Minibinder substitutions against a Pandoraea DUF1439 protein

The target is a DUF1439 domain-containing protein from Pandoraea, possibly one domain of it.

Target sequence: MRRRRFLEIMLGGSVLTLAPLPALASPTFPFIPDHYTFSRAQVQAAVARKFPFHRAVAQVFSMDLTHPEIALQPAQNRLALTVDALISSPFMVPQTLNGTFVLVGGLAYDAATRSVVVRDPAVTQADFGPATAIYGQQIDMAANMLASQVLQNYPIYTFKPNQLTFAGVQFQPGAITVVPAGVRVEIVER

The starting binder, and first baseline, is a 64-residue helical design: QSSEPLPGETPEERNMRLLMQLHAENYRNVRELEGQAAFDRMMRRVRASLADNPELVRVFESLV

Modelled complex:
Amino acid sequence: MRRRRFLEIMLGGSVLTLAPLPALASPTFPFIPDHYTFSRAQVQAAVARKFPFHRAVAQVFSMDLTHPEIALQPAQNRLALTVDALISSPFMVPQTLNGTFVLVGGLAYDAATRSVVVRDPAVTQADFGPATAIYGQQIDMAANMLASQVLQNYPIYTFKPNQLTFAGVQFQPGAITVVPAGVRVEIVER
Amino acid sequence: QSSEPLPGETPEERNMRLLMQLHAENYRNVRELEGQAAFDRMMRRVRASLADNPELVRVFESLV
């Protein structure tokens, strides 16, 4: 029985039971979950891989971003990110500022990369102490670079090519929902 | 446990084992984050889909 021989192979790799499986179309997972769920820890780890992040603009300024911390916002269906920021510019006195950014963005599926990505992040808070009121242009430049160059379309999960094929049928992510404990991704037929 | 090939494993068998592990991770997340009732509902679908292959069900159950 073909499935029984496959099962013997799967049950612990007994080399004495490893008969060649018939050549078929690409193997697919034989049952269909209605969704995927990713934990907060998985989302945090995915975002953290981007940090530390450094970007410089000629001799005008630079920024260093560290210590990302995510927060899930189920009521708004969004993801928030707090990062530590060091901004440096020869046009500031003092020439360095330490502070934090808070960004908020949505989650979307990017079919070209098979990824759940951060979409349309925006800085909602910037706190550099008294310097916040003085150096708005430098802080706004850093905020825009963080949103556009660090987080826009940043993948928090990438599906493998055959991970969305069930019983020979192609599926794709549908609705993406932020819940208190993580992110839920519905699976729909393509 | 690992993405490394097992002795005598074909590429197709390895791909299926790795897919089983990926889906098992999702089912563990469902149990941990959504609770036992959600997990049991999803596992009933696995058992129904694989009714003629109970040993594959047992393998998947060992991973979740």

The site comprises a target loop rich in phenylalanine and proline (Phe29 to Asp34), the following strand (His35 to Ser39), and nearby Gln42, Lys160, Asn162 and Arg184. All structures and effects reported here come from computational prediction, not measurement.

1. L19F. Binder Leu19, in helix 1, packs against target Asn162. The substitution is predicted to be damaging. The mutant has no reliable placement on the target, perhaps because a rigid ring fits poorly where leucine sat.

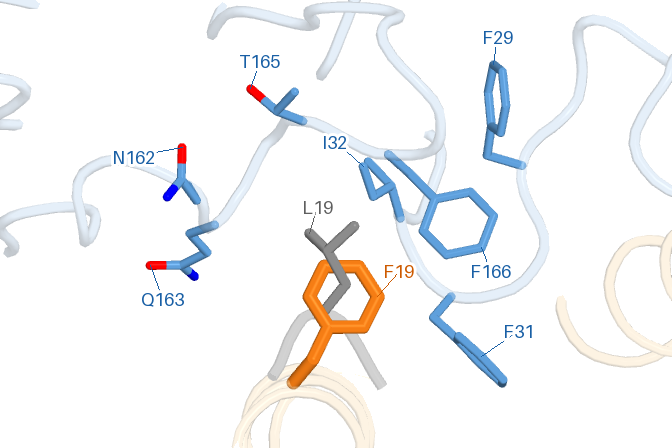
L19F near target Phe29, Asn162 and Gln163, with the old side chain gray, the new one orange and target residues blue. Only one of the repeated predictions is pictured each time, with dashes for its possible hydrogen bonds; only those that persist from model to model count as bonds in the text.

2. E12M. Binder Glu12, in helix 1, has no steady target contact. Methionine is predicted to be tolerated, so the baseline stands. It makes no contact either, and the salt bridge from binder Glu34 to target Arg184 disappears without evident cost.

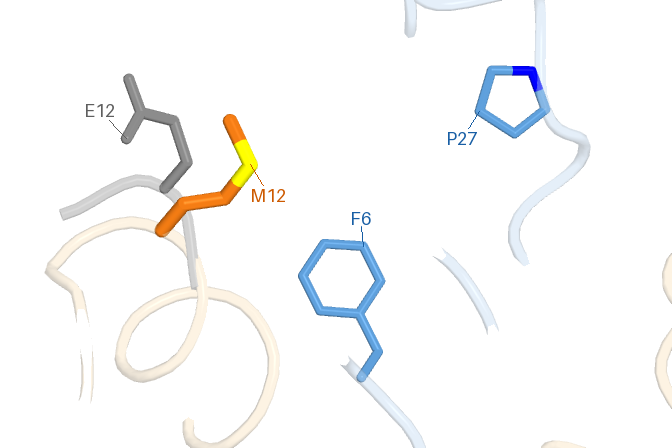
E12M with target Phe6 and Pro27.

3. D52N. Binder Asp52 sits in a loop with no lasting hold on the target. Removing its charge is predicted to be tolerated, and the baseline is unchanged. Asparagine also finds no partner, while the pose shifts and the Glu34 salt bridge again drops out.

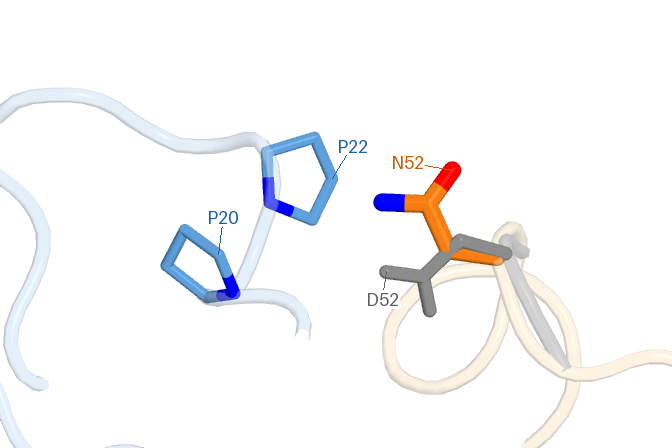
D52N near target Pro20 and Pro22, with the old binder laid onto the new pose.

4. N26Y. In helix 1, binder Asn26 hydrogen bonds to the backbone of target His35 and Thr37 and rests on Tyr36. This mutant is predicted to be severely damaging. No credible pose emerges. A small amide can both donate to and accept from a strand's backbone, an arrangement that bulky tyrosine probably cannot reproduce.

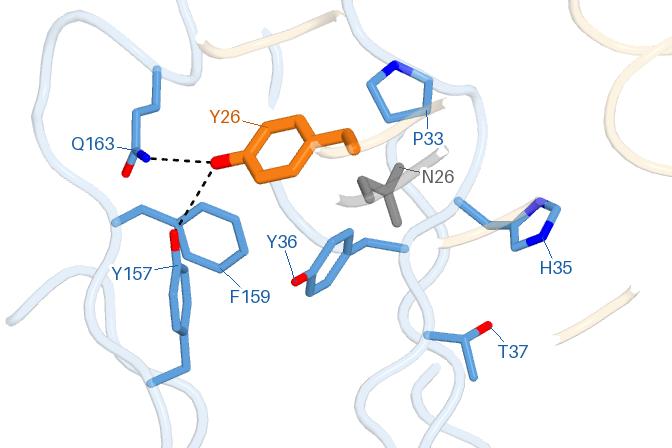
N26Y beside target His35, Tyr36 and Thr37.

5. L22P. Binder Leu22, in helix 1, lies against target Lys160. Proline is predicted to be advantageous and enters the baseline. It packs on target Gln163 in a shifted pose, where binder Leu19 gains target Thr28 and binder Met42 gains target His35. Proline usually strains a helix, but here its compact ring or backbone constraint may improve the seating.

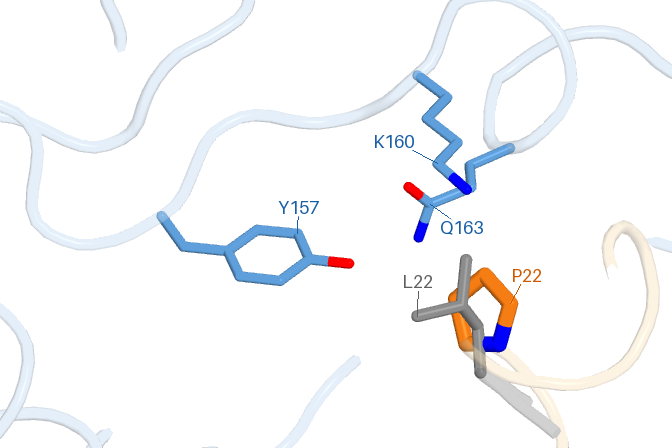
L22P with target Tyr157, Lys160 and Gln163.

6. P22Q. Binder Pro22 rests on target Gln163. Glutamine is predicted to be damaging, so proline stays. The pose moves, and the new side chain only grazes target Lys160 and Gln163. With both leucine and glutamine faring worse, the position seems to suit a short, rigid residue.

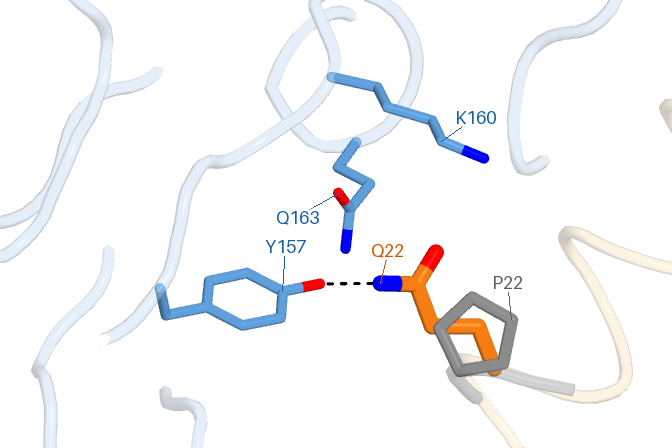
P22Q with target Tyr157, Lys160 and Gln163.

7. N29D. Binder Asn29, in helix 1, hydrogen bonds to target Gln42 and the Thr37 backbone. The substitution is predicted to be highly damaging. The complex cannot be modelled with confidence. Aspartate has nearly the same shape but adds charge and cannot donate a hydrogen bond, and either difference could upset this pairing.

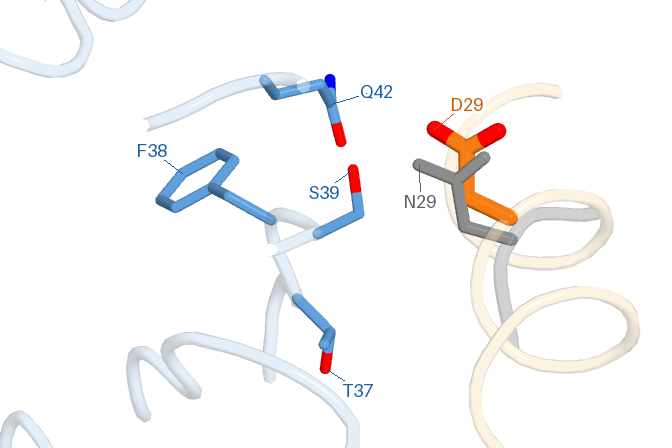
N29D beside target Thr37, Ser39 and Gln42.

8. E13Y. Binder Glu13, in helix 1, lacks a steady target partner. Tyrosine is predicted to be strongly advantageous, and the mutant becomes the baseline. Tyr13 has no steady contact either, but the pose changes: binder Met20 and His23 move from target Phe29 to Phe31, His23 also meets target Ile32, and binder Leu19 leaves target Thr28. The benefit appears indirect, and the contacts do not reveal its cause.

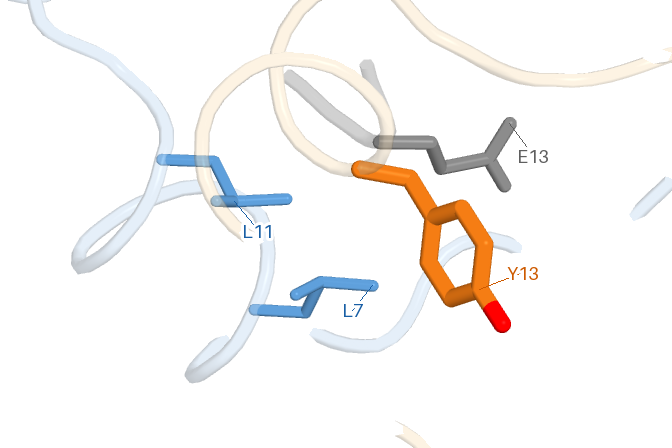
E13Y near target Leu7 and Leu11, with the old binder laid onto the new pose.

9. M20A. Binder Met20, in helix 1, now packs on target Phe31. Shortening it is predicted to be very damaging. Alanine holds no target contact, and the shifted binder loses both the His23 hydrogen bond to the target Gln163 backbone and Tyr27 packing on target Pro33. Methionine's nonpolar length is probably needed to reach the aromatic loop.

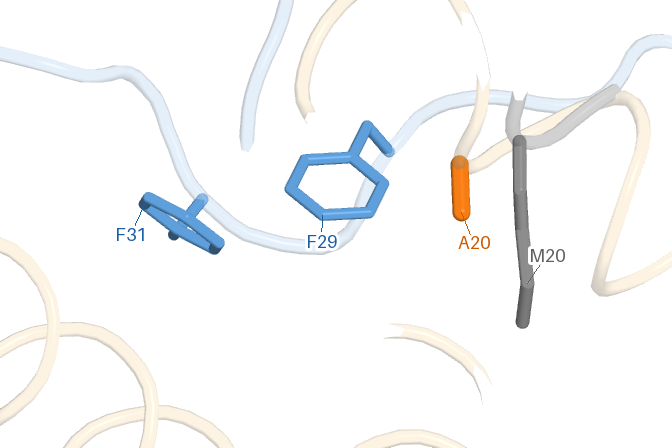
M20A with target Phe29 and Phe31.

10. Y13F. Binder Tyr13 has no persistent contact with the target. Loss of its hydroxyl is predicted to be tolerated, and the baseline keeps tyrosine. Phenylalanine likewise makes none, though the pose shifts. The advantage over glutamate may therefore come from the ring or from removing the negative charge.

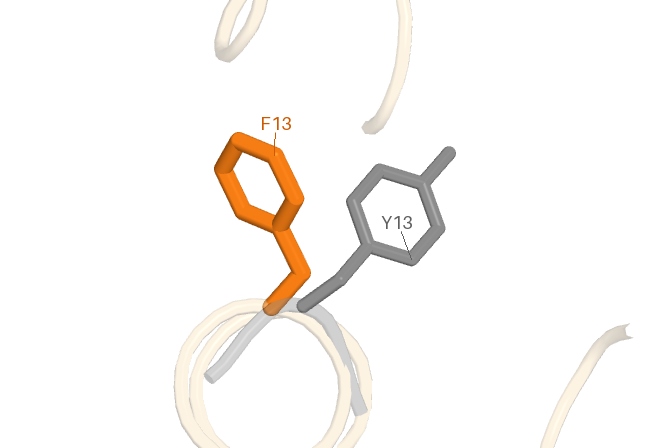
Y13F with the old binder laid onto the new pose and no target residue close enough to draw.

11. E12K. Binder Glu12 remains without a steady partner. Reversing its charge is predicted to be tolerated but is not carried forward. Lysine packs on target Met10 in a shifted pose, with no net gain. Acidic, nonpolar and basic residues all appear acceptable here.

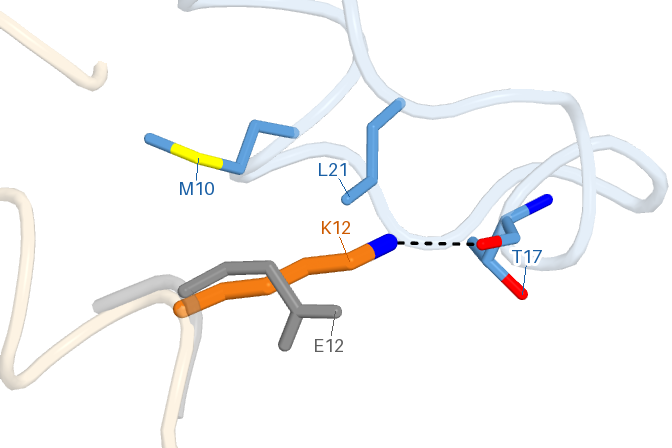
E12K near target Met10, Thr17 and Leu21, with the old binder laid onto the new pose.

12. R45K. Binder Arg45, in helix 2, only brushes target Phe29 and Asp34 in this baseline. The substitution is predicted to be severely damaging. Lysine packs on target Phe31 and forms a salt bridge with Asp34, but in the altered pose binder Met20 loses target Phe31, and binder His23 loses target Ile32 and Gln163. The local gains may come at the expense of helix 1.

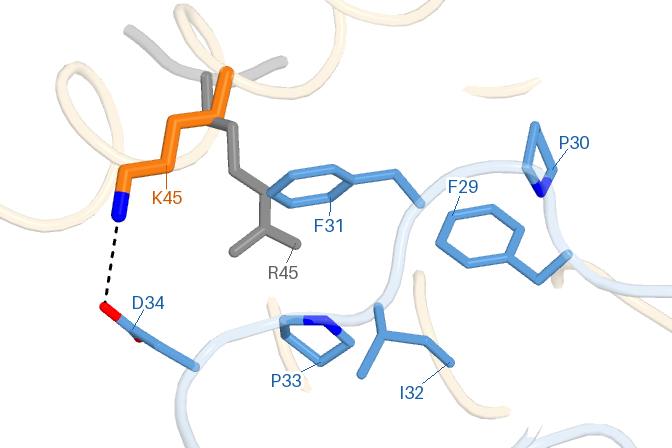
R45K with target Phe29, Phe31 and Asp34.

13. T10A. Binder Thr10 is a loop residue without steady target contact. Alanine is predicted to be tolerated, leaving the baseline as it is. It makes no contact itself, although the pose shifts and binder Leu33 reaches target Phe38. This side chain seems to matter little.

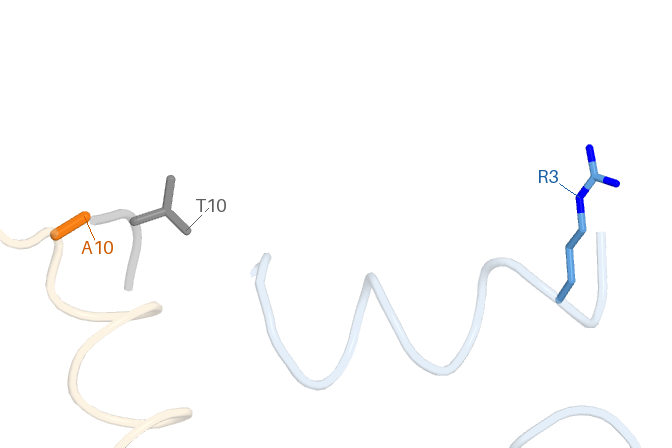
T10A near target Arg3.

14. V46M. Binder Val46, in helix 2, sits against target Pro30. The longer residue is predicted to be highly damaging. Methionine packs on target Phe31, while binder His23 loses target Phe31 and Ile32 and binder Tyr27 loses target Pro33. The extra length may displace the aromatic loop from helix 1.

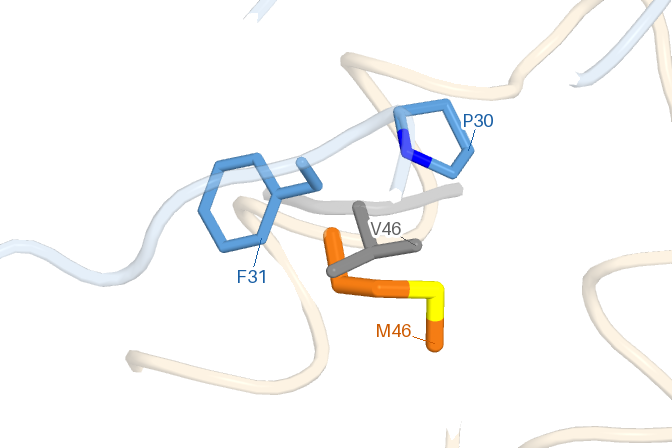
V46M with target Pro30 and Phe31.

15. Y27M. Binder Tyr27, in helix 1, packs against target Pro33. This mutant is predicted to be advantageous and replaces the baseline. Met27 has no steady contact, but in the new pose binder Tyr13 meets target Phe6 and binder Leu19 meets target Pro27 and Thr28. Binder Met20 leaves target Phe31, and binder His23 leaves target Ile32 and Tyr36. Removing the ring may let the target's N-terminal region settle differently against the binder.

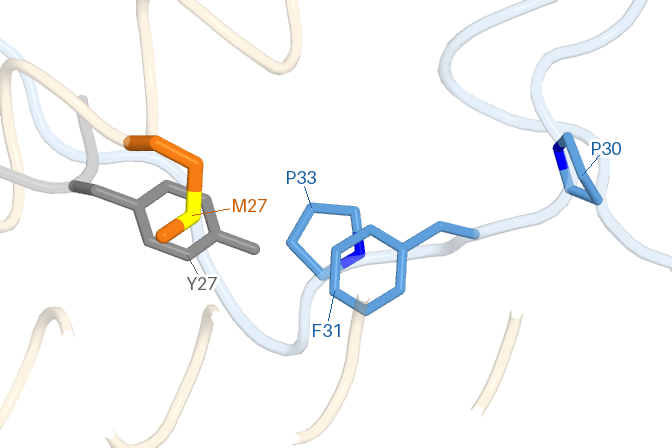
Y27M with target Pro30, Phe31 and Pro33.

16. E34A. In helix 1, binder Glu34 packs on and hydrogen bonds to target His35, and forms a salt bridge with target Arg184. Alanine is predicted to be very damaging and is not kept. The mutant yields no dependable pose. Since mutants 2 and 3 lose the salt bridge without penalty, the His35 interaction may be the more important loss.

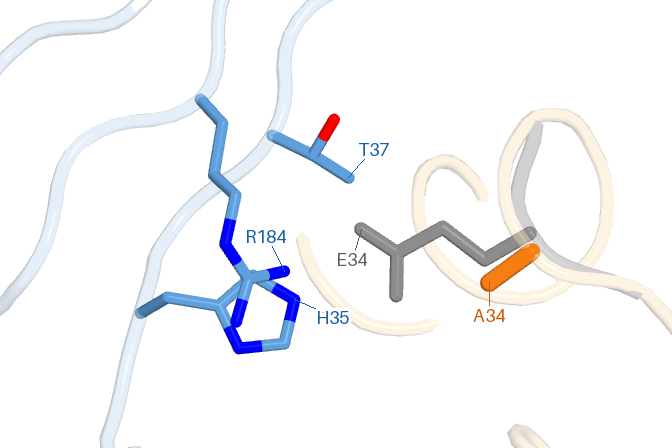
E34A with target His35, Thr37 and Arg184, the mutant laid onto the earlier design's pose.

The best design is E13Y+L22P+Y27M, which is predicted to be strongly advantageous over the start and has a confidently modelled interface.

Final sequence: QSSEPLPGETPEYRNMRLLMQPHAENMRNVRELEGQAAFDRMMRRVRASLADNPELVRVFESLV

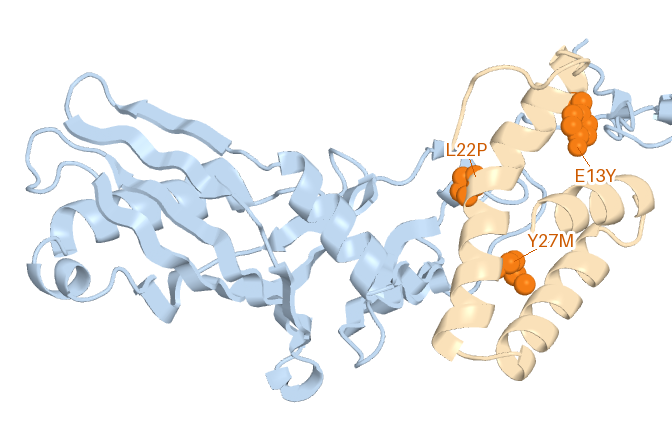
The final complex, with the target pale blue, the binder pale orange and side chains that differ from the start as orange spheres.

The predictions favor a binder that pairs precise polar contacts along the target strand with nonpolar packing around the preceding loop. On the polar side, they favor neutral amides at binder positions 26 and 29, facing the target His35 and Thr37 backbone and Gln42, and glutamate at 34, facing target His35 and Arg184.

At the loop, the final model places binder Met20, His23, Leu50 and Phe60 on target Phe29, and binder Met42, Arg45 and Val46 on target Phe31, with Arg45 also pairing with target Asp34. Of the binder positions tested, the predictions favor a long nonpolar side chain at 20, a small one at 46, arginine at 45, leucine at 19 and proline at 22. They also favor an aromatic ring at 13 and methionine over tyrosine at 27, both possibly acting through the overall pose. Positions 10, 12 and 52 accept the changes tried.

The predictions argue against rings at binder positions 19 and 26, an acid at 29, truncation at 20 or 34, and glutamine at 22. They also disfavor lysine at 45 and methionine at 46, where new local contacts accompany losses along helix 1.